# Nanobody variants against the DsbD N-terminal domain-containing protein

The target was the thiol:disulfide interchange protein DsbD N-terminal domain-containing protein from Gammaproteobacteria.

Target sequence: MSPSLAPWVAALLLIPFGAAAADTSKVVLDPRVEAHSDGTRELVIDARIEPGWILYASDFEQPQIGPRAARVILAGGEQAQGTLRSVAPREGHGRSFAGEYRYTYFSERGQLRLPIAAGSTPVNGTLRAQVCFEESGLCELVQQEIAAR

Starting nanobody, numbered sequentially: EVQLVESGGGVVQPGGSLRLSCAASGFIVYSYVMSWVRQAPGKGPEWVSSINAFDDSTLYADSVKGRFTISRDNSKNTLYLQMNSLRPEDTALYYCARDHPLSKEPLSLETVDHSSQGTLVTVSS

A model of the two together, with the target as the first chain:
């Protein structure tokens, strides 16, 4: 009586369903880690934004009803040492039926910086942000994984 | 083409409940701030409630807070307004509306996409 491995071999050939979603994002991210001379380091995310679209920045107080500020959610074991900062964003003013608000945003190019604890690379996380087509007001969620080296 | 079609209005006694629905096509409801606006006979439009894009946080006019609940079902691309403890002053034509972020014009029923007909709610004894 010889042991059969045929059921195991057949199971190993199964390819999971679920193709990777095509990246149709209006934002292309270029993440990296910058080490500074004082021993601190930052997660730096450069963003290239599709022409005609804007990316809401991180450094405005979210209105109760209105645009959602960019956030970085670090993978488990990673720790932020401050808040996500926008570098030279533009200022905007908007309104909803619920009231008026101010926001910051990028067009064409943007940069976000997050102080992070010492540790190895890559630094893994997710950018969650909102991008809108300026002419029509069409908006999309940006939820992209990042691995900064 | 953007379309908003609401339903669920009717005649109800004070203290009763109704649920309004707003089926959307031509856009994804989850991606926009969505609102309910009402207009009583002989009065201007009154904002009732809004729900945010993506994070589903909400805000209500003081006149309806605690009695009305805005929500949406993303799988059906539909906005809802659950109205409880209805009062005669809630009698109005109700519109669902898509807010226009980045609009250069002030928000009003004339400057946003809204249902063309509305749904009538009548609260009377």
């Amino acid at each position: 009586m010889s042991p059969s491995l045929a059921p195991w071999v057949a199971a190993l050939l199964l390819i999971p369903f679920g193709a990777a979603a095509a990246d149709t994002s209006k934002v292309v991210l270029d993440p990296r880690v910058e080490a500074h001379s004082d021993g601190t380091r930052e997660l730096v995310i450069d963003a290239r934004i599709e022409p005609g679209w804007i990316l809401y920045a991180s450094d405005f107080e979210q209105p109760q009803i209105g645009p959602r500020a960019a956030r970085v959610i670090l993978a488990g074991g990673e720790q932020a040492q401050g808040t996500l900062r926008s570098v030279a964003p533009r200022e905007g003013h908007g309104r909803s039926f619920a009231g008026e608000y101010r926001y910051t945003y990028f067009s064409e190019r943007g940069q976000l910086r997050l102080p992070i604890a010492a540790g190895s690379t890559p630094v893994n996380g997710t950018l969650r942000a909102q991008v809108c087509f300026e002419e029509s007001g069409l908006c999309e969620l940006v939820q992209q994984e990042i691995a900064a080296r | 083409e953007v379309q908003l079609v609401e339903s669920g209005g009717g005649v109800v006694q004070p203290g009763g409940s109704l649920r309004l629905s707003c089926a959307a096509s031509g856009f994804i409801v989850y991606s926009y701030v969505m609102s309910w606006v009402r207009q009583a006979p002989g009065k201007g439009p009154e904002w009732v409630s809004s729900i945010n894009a993506f994070d589903d946080s909400t805000l209500y006019a003081d006149s309806v807070k605690g009695r009305f609940t805005i929500s949406r079902d993303n799988s059906k691309n539909t906005l809802y307004l659950q109205m409880n403890s209805l009062r005669p002053e809630d009698t109005a034509l109700y519109y669902c509306a898509r807010d226009h972020p980045l609009s250069k014009e002030p928000l009003s029923l004339e400057t946003v996409d809204h249902s063309s007909q509305g749904t009538l709610v009548t609260v009377s004894s």

All structures and binding effects described here came from computation, not measurement.

1. The first mutant changed the binder's asparagine 52 to arginine, in CDR2. Asn52 had rested on a target loop, touching Ile65 and hydrogen-bonding to the backbone of Gln64 and Gly66. Predicted binding was about the same, and the starting design remained the parent. Arg52 kept the Ile65 and Gly66 contacts and reached target Arg68, where charge repulsion may have offset the added packing.

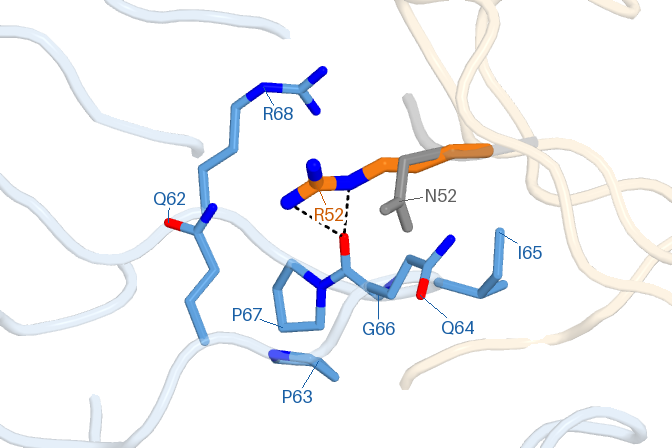
Asparagine 52 (gray) to arginine (orange), with target residues including Gln64, Ile65, Gly66 and Arg68 in blue. These views use one predicted model apiece and draw its polar contacts as dashes; the discussion ignores those that don't recur across predictions.

2. Threonine 58, which only grazed target Ile65, was swapped to serine. The mutant scored level with the parent and was not kept. Ser58 stayed just as peripheral, suggesting that the missing methyl group had contributed little.

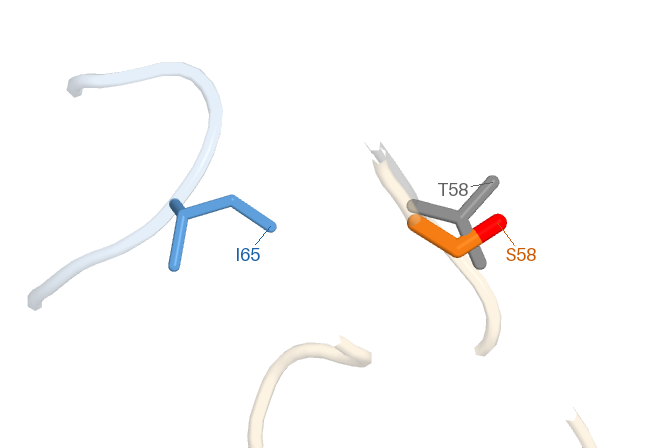
Threonine 58 to serine, beside target Ile65.

3. In CDR1, valine 33 to asparagine replaced a side chain that lay against target Ile65. The swap was predicted to leave binding essentially unchanged, and valine was retained. Asn33 still met Ile65, so a polar residue of similar size could apparently supply this contact.

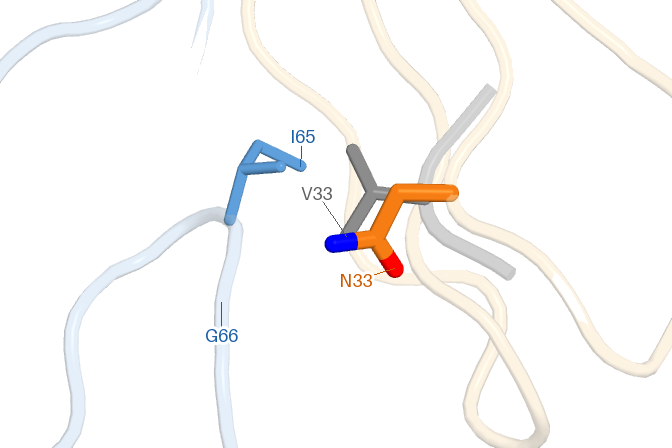
Valine 33 to asparagine, with target Ile65 and Gly66.

4. Asparagine 52 to aspartate put a negative charge on the residue that held target Gln64, Ile65 and Gly66. This mutant was a poorer predicted binder and was dropped. Asp52 formed a salt bridge with target Arg68 but lost the Gln64 hydrogen bond, and binder Ser50 lost contact with Ile65. The salt bridge may not have repaid the cost of placing a carboxylate against the loop's backbone.

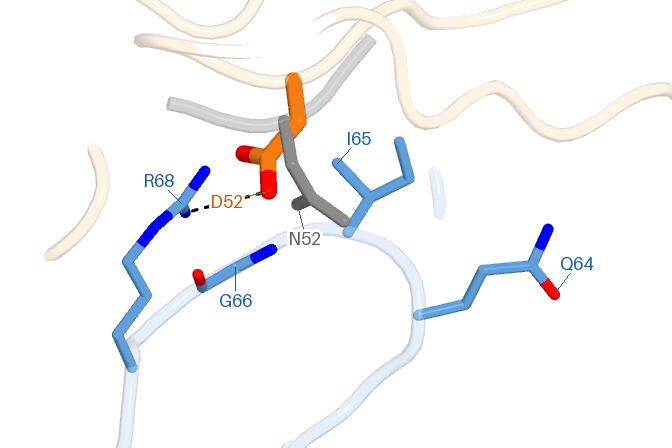
Asparagine 52 to aspartate, with target Gln64, Ile65, Gly66 and Arg68.

5. Leucine 59, which leaned on target Gln64 and Ile65, was shortened to valine. The mutant was expected to bind about as well as the parent, which stayed in place. Val59 preserved both contacts, so leucine's extra reach seemed unnecessary.

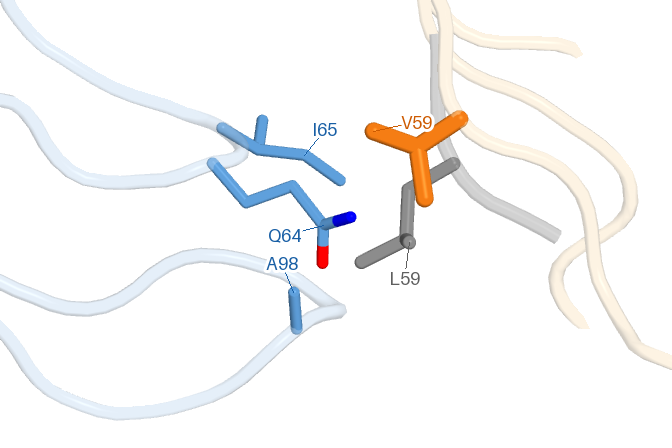
Leucine 59 to valine, near target Gln64, Ile65 and Ala98.

6. Serine 35 to lysine altered a position in light contact with target Phe97. The swap was predicted to diminish binding severely and was discarded. No reliable bound arrangement emerged, leaving no contacts to interpret. A long, charged side chain plausibly could not fit where binder Val37, Trp47, Leu107 and Val112 gathered around the Phe97 ring.

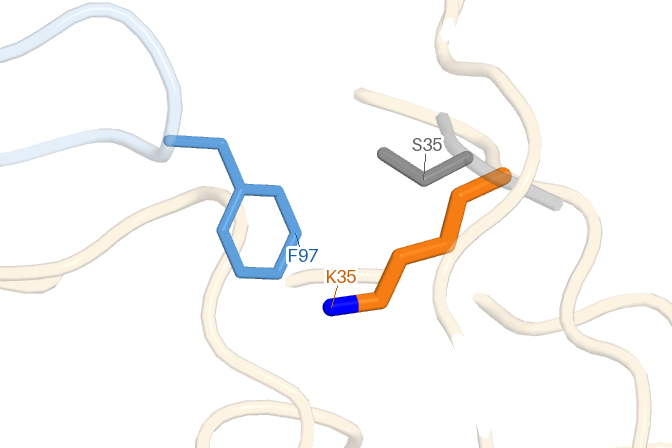
Serine 35 to lysine, beside target Phe97.

7. In CDR3, histidine 100, which only brushed target Ser136, was changed to asparagine. The mutant was expected to be a stronger binder and became the parent. Asn100 hydrogen-bonded to the Ser136 backbone, suggesting that a compact amide suited this loop better than a ring. Elsewhere, binder Ser57 gained a hydrogen bond to target Arg68, while Asn52 lost its bond to target Gln64.

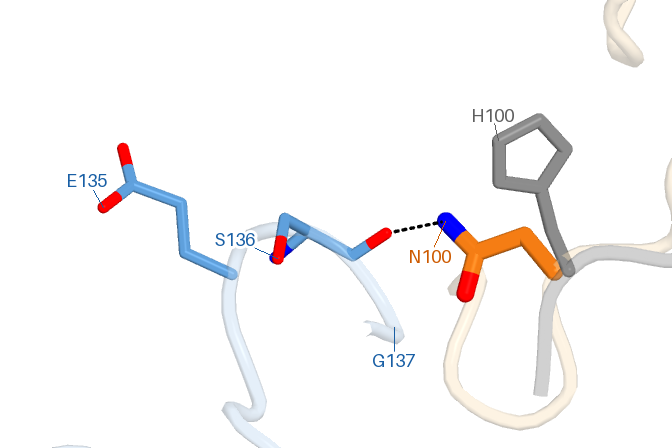
Histidine 100 to asparagine, with target Glu135, Ser136 and Gly137.

8. Leucine 102 to isoleucine reshaped a CDR3 side chain nestled against target Ile54, Cys132 and Glu134. The result was inferior by the score, so leucine stayed. Ile102 touched target Glu134 and Gly137 but no longer reached the strand residues Ile54 and Cys132. Branching closer to the backbone probably kept it from that hydrophobic patch.

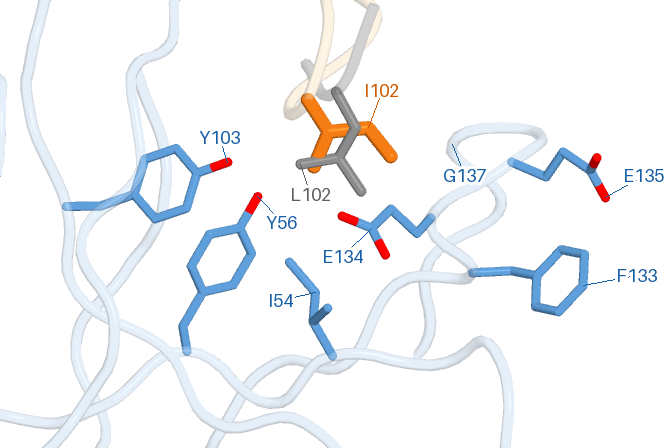
Leucine 102 to isoleucine, with target residues including Ile54, Glu134 and Gly137.

9. Leucine 102 to glutamine placed a polar group at the same contact with target Ile54, Cys132 and Glu134. This mutant was expected to be a weaker binder and was set aside. Gln102 hydrogen-bonded to target Tyr56 but gave up leucine's packing. As with isoleucine, leaving the hydrophobic patch was the likely cost.

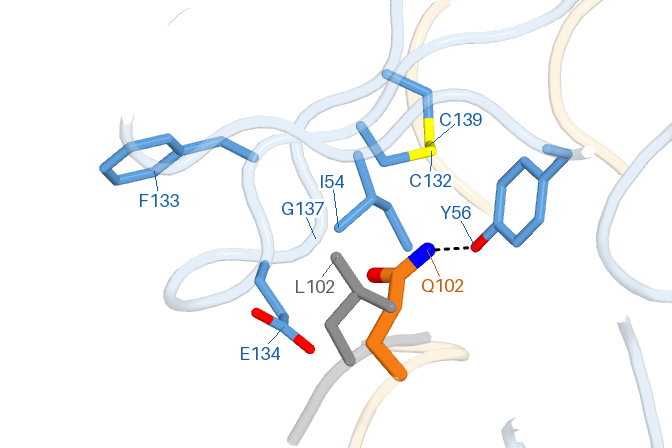
Leucine 102 to glutamine, with target residues including Ile54, Tyr56, Cys132 and Glu134.

10. Asparagine 52, which in this parent touched target Ile65 and bonded to the Gly66 backbone, was swapped to glutamate. Predicted binding fell sharply, and asparagine was retained. Glu52 kept the Gly66 bond but traded Ile65 for target Arg68, which lost its hydrogen bond to binder Ser57. Because the long arginine had been tolerated and both acids fared poorly, negative charge seemed a likelier cause than size alone.

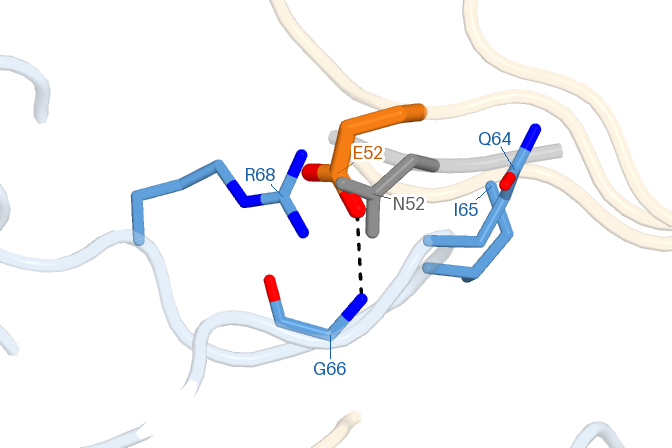
Asparagine 52 to glutamate, with target Gln64, Ile65, Gly66 and Arg68.

11. Serine 57 to threonine added a methyl group to the CDR2 residue that hydrogen-bonded to target Arg68. The swap was predicted to boost binding and was carried forward. Thr57 kept that bond and also pressed against target Gln64, while binder Asp99 gained contacts with target Ser96 and the Phe97 backbone. The benefit probably came from adding packing without giving up the hydroxyl.

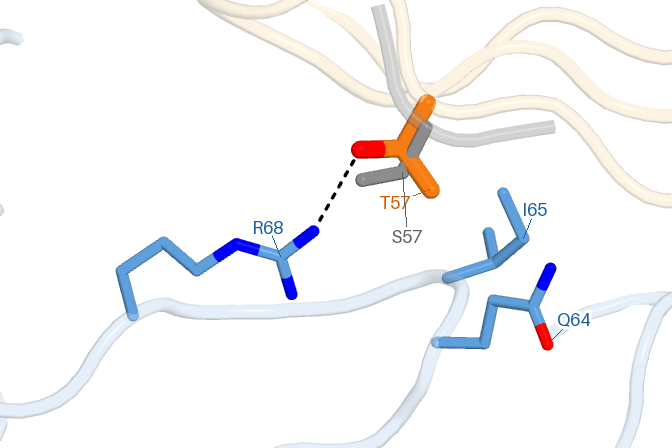
Serine 57 to threonine, with target Gln64, Ile65 and Arg68.

12. Lysine 104, a CDR3 residue at the fringe of target Arg95 and Glu134, was changed to arginine. A poorer predicted binder resulted, and the parent was unchanged. Arg104 had only a glancing contact with Arg95, and binder Leu102 gained one with target Tyr103. These small shifts did not explain the decline.

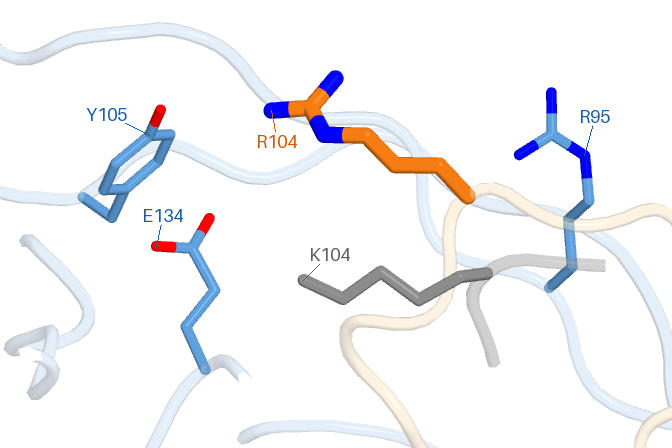
Lysine 104 to arginine, near target Arg95, Tyr105 and Glu134.

13. In CDR2, phenylalanine 54 to leucine removed a ring that lay across the target's strand residues Gln130, Cys139, Glu140 and Leu141. The mutant was superior by the score and became the parent. Leu54 kept the same partners. In addition, binder Ser31 formed a backbone-to-backbone hydrogen bond with Cys139, and binder Tyr32 reached target Ser136 and Gly137. The smaller side chain may have let CDR1 settle closer.

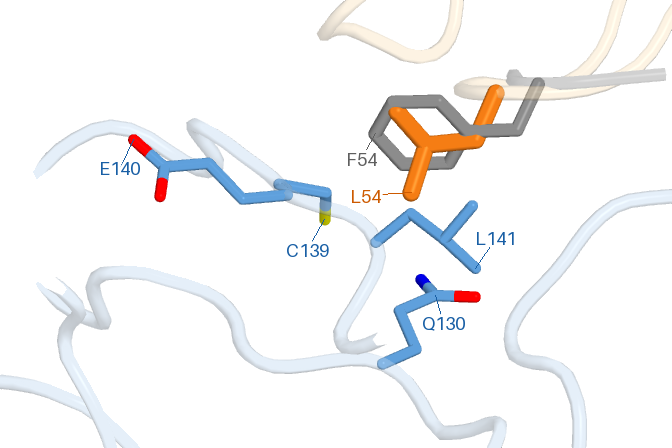
Phenylalanine 54 to leucine, with target Gln130, Cys139, Glu140 and Leu141.

14. Asparagine 100 was swapped to threonine. In this parent, Asn100 hydrogen-bonded to the backbone of target Glu134, Glu135 and Gly137 and sat against Ser136 and Gly137. The mutant was expected to be a much weaker binder and was not kept. Thr100 made none of those bonds, and neighboring Pro101 lost its backbone bond to target Arg95. The short, branched side chain apparently could not reproduce the amide's reach.

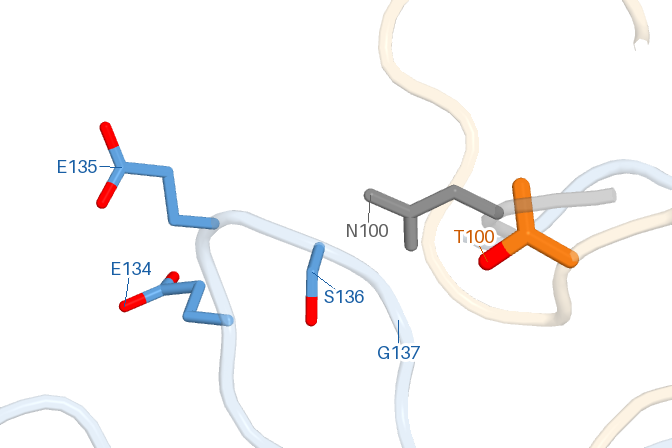
Asparagine 100 to threonine, beside the target segment from Glu134 to Gly137.

15. Aspartate 113 to isoleucine removed a charge near the end of CDR3, at a position with no lasting target contact. Predicted binding hardly moved, and aspartate stayed. Ile113 likewise lay away from the target, which probably explained the tolerance, although binder Glu105 lost its backbone bond to target Arg95.

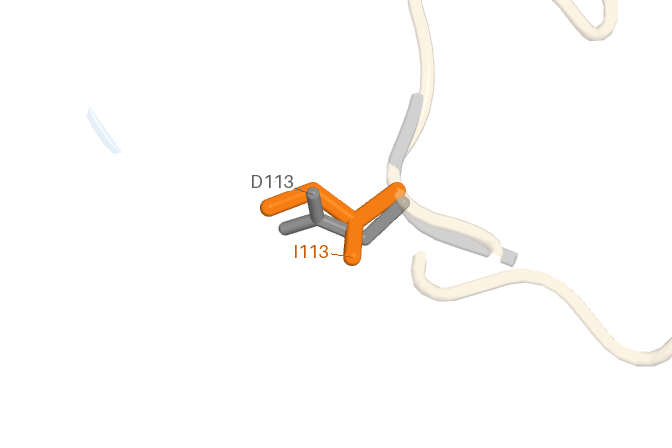
Aspartate 113 to isoleucine, with no target residue close enough to be drawn.

16. Threonine 57, which touched target Gln64 and hydrogen-bonded to Arg68, was changed to tyrosine. The mutant was comparable by the score, and threonine was retained. Tyr57 kept the Gln64 contact but lost the Arg68 bond. That bond therefore seemed dispensable, perhaps because the ring's packing compensated.

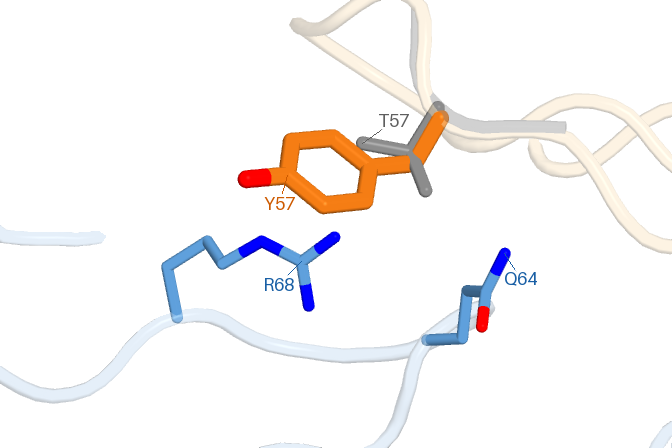
Threonine 57 to tyrosine, with target Gln64 and Arg68.

The best design overall was mutant 13, which combined histidine 100 to asparagine, serine 57 to threonine and phenylalanine 54 to leucine. It was a far better predicted binder than the starting nanobody, and its interface was modelled with confidence.

Final sequence: EVQLVESGGGVVQPGGSLRLSCAASGFIVYSYVMSWVRQAPGKGPEWVSSINALDDTTLYADSVKGRFTISRDNSKNTLYLQMNSLRPEDTALYYCARDNPLSKEPLSLETVDHSSQGTLVTVSS

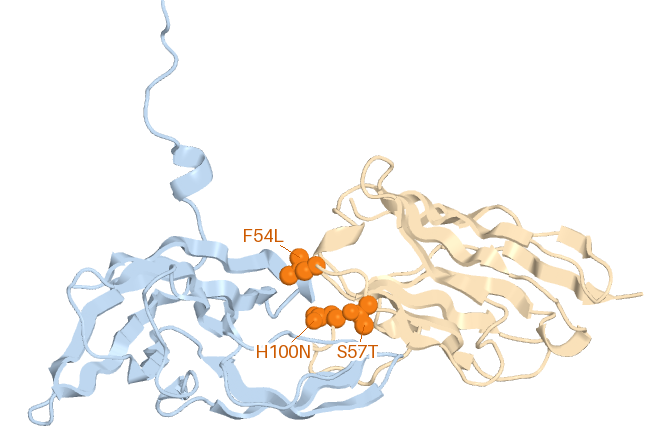
The whole final complex, with the target in pale blue, the binder in pale orange and the swapped side chains as orange spheres.

The predictions favored a binder that surrounded target Phe97 with hydrophobic side chains, here Val37, Trp47, Leu107 and Val112, with a small serine at position 35. In CDR3, they favored asparagine at 100 to bond with the target backbone from Glu134 to Gly137, and leucine at 102 to reach target Ile54 and Cys132. Leucine was preferred to phenylalanine at binder position 54, facing the target's Cys139 to Leu141. Along the target loop from Gln64 to Arg68, the preferred pattern was a non-acidic residue at 52 and a side chain at 57 able to pack against Gln64, with binder Asp55 supplying a salt bridge to Arg68.

Binder positions 33, 58, 59 and 113 each tolerated the swap tried. The predictions argued against lysine at 35, either acid at 52, threonine at 100, isoleucine or glutamine at 102, and arginine at 104.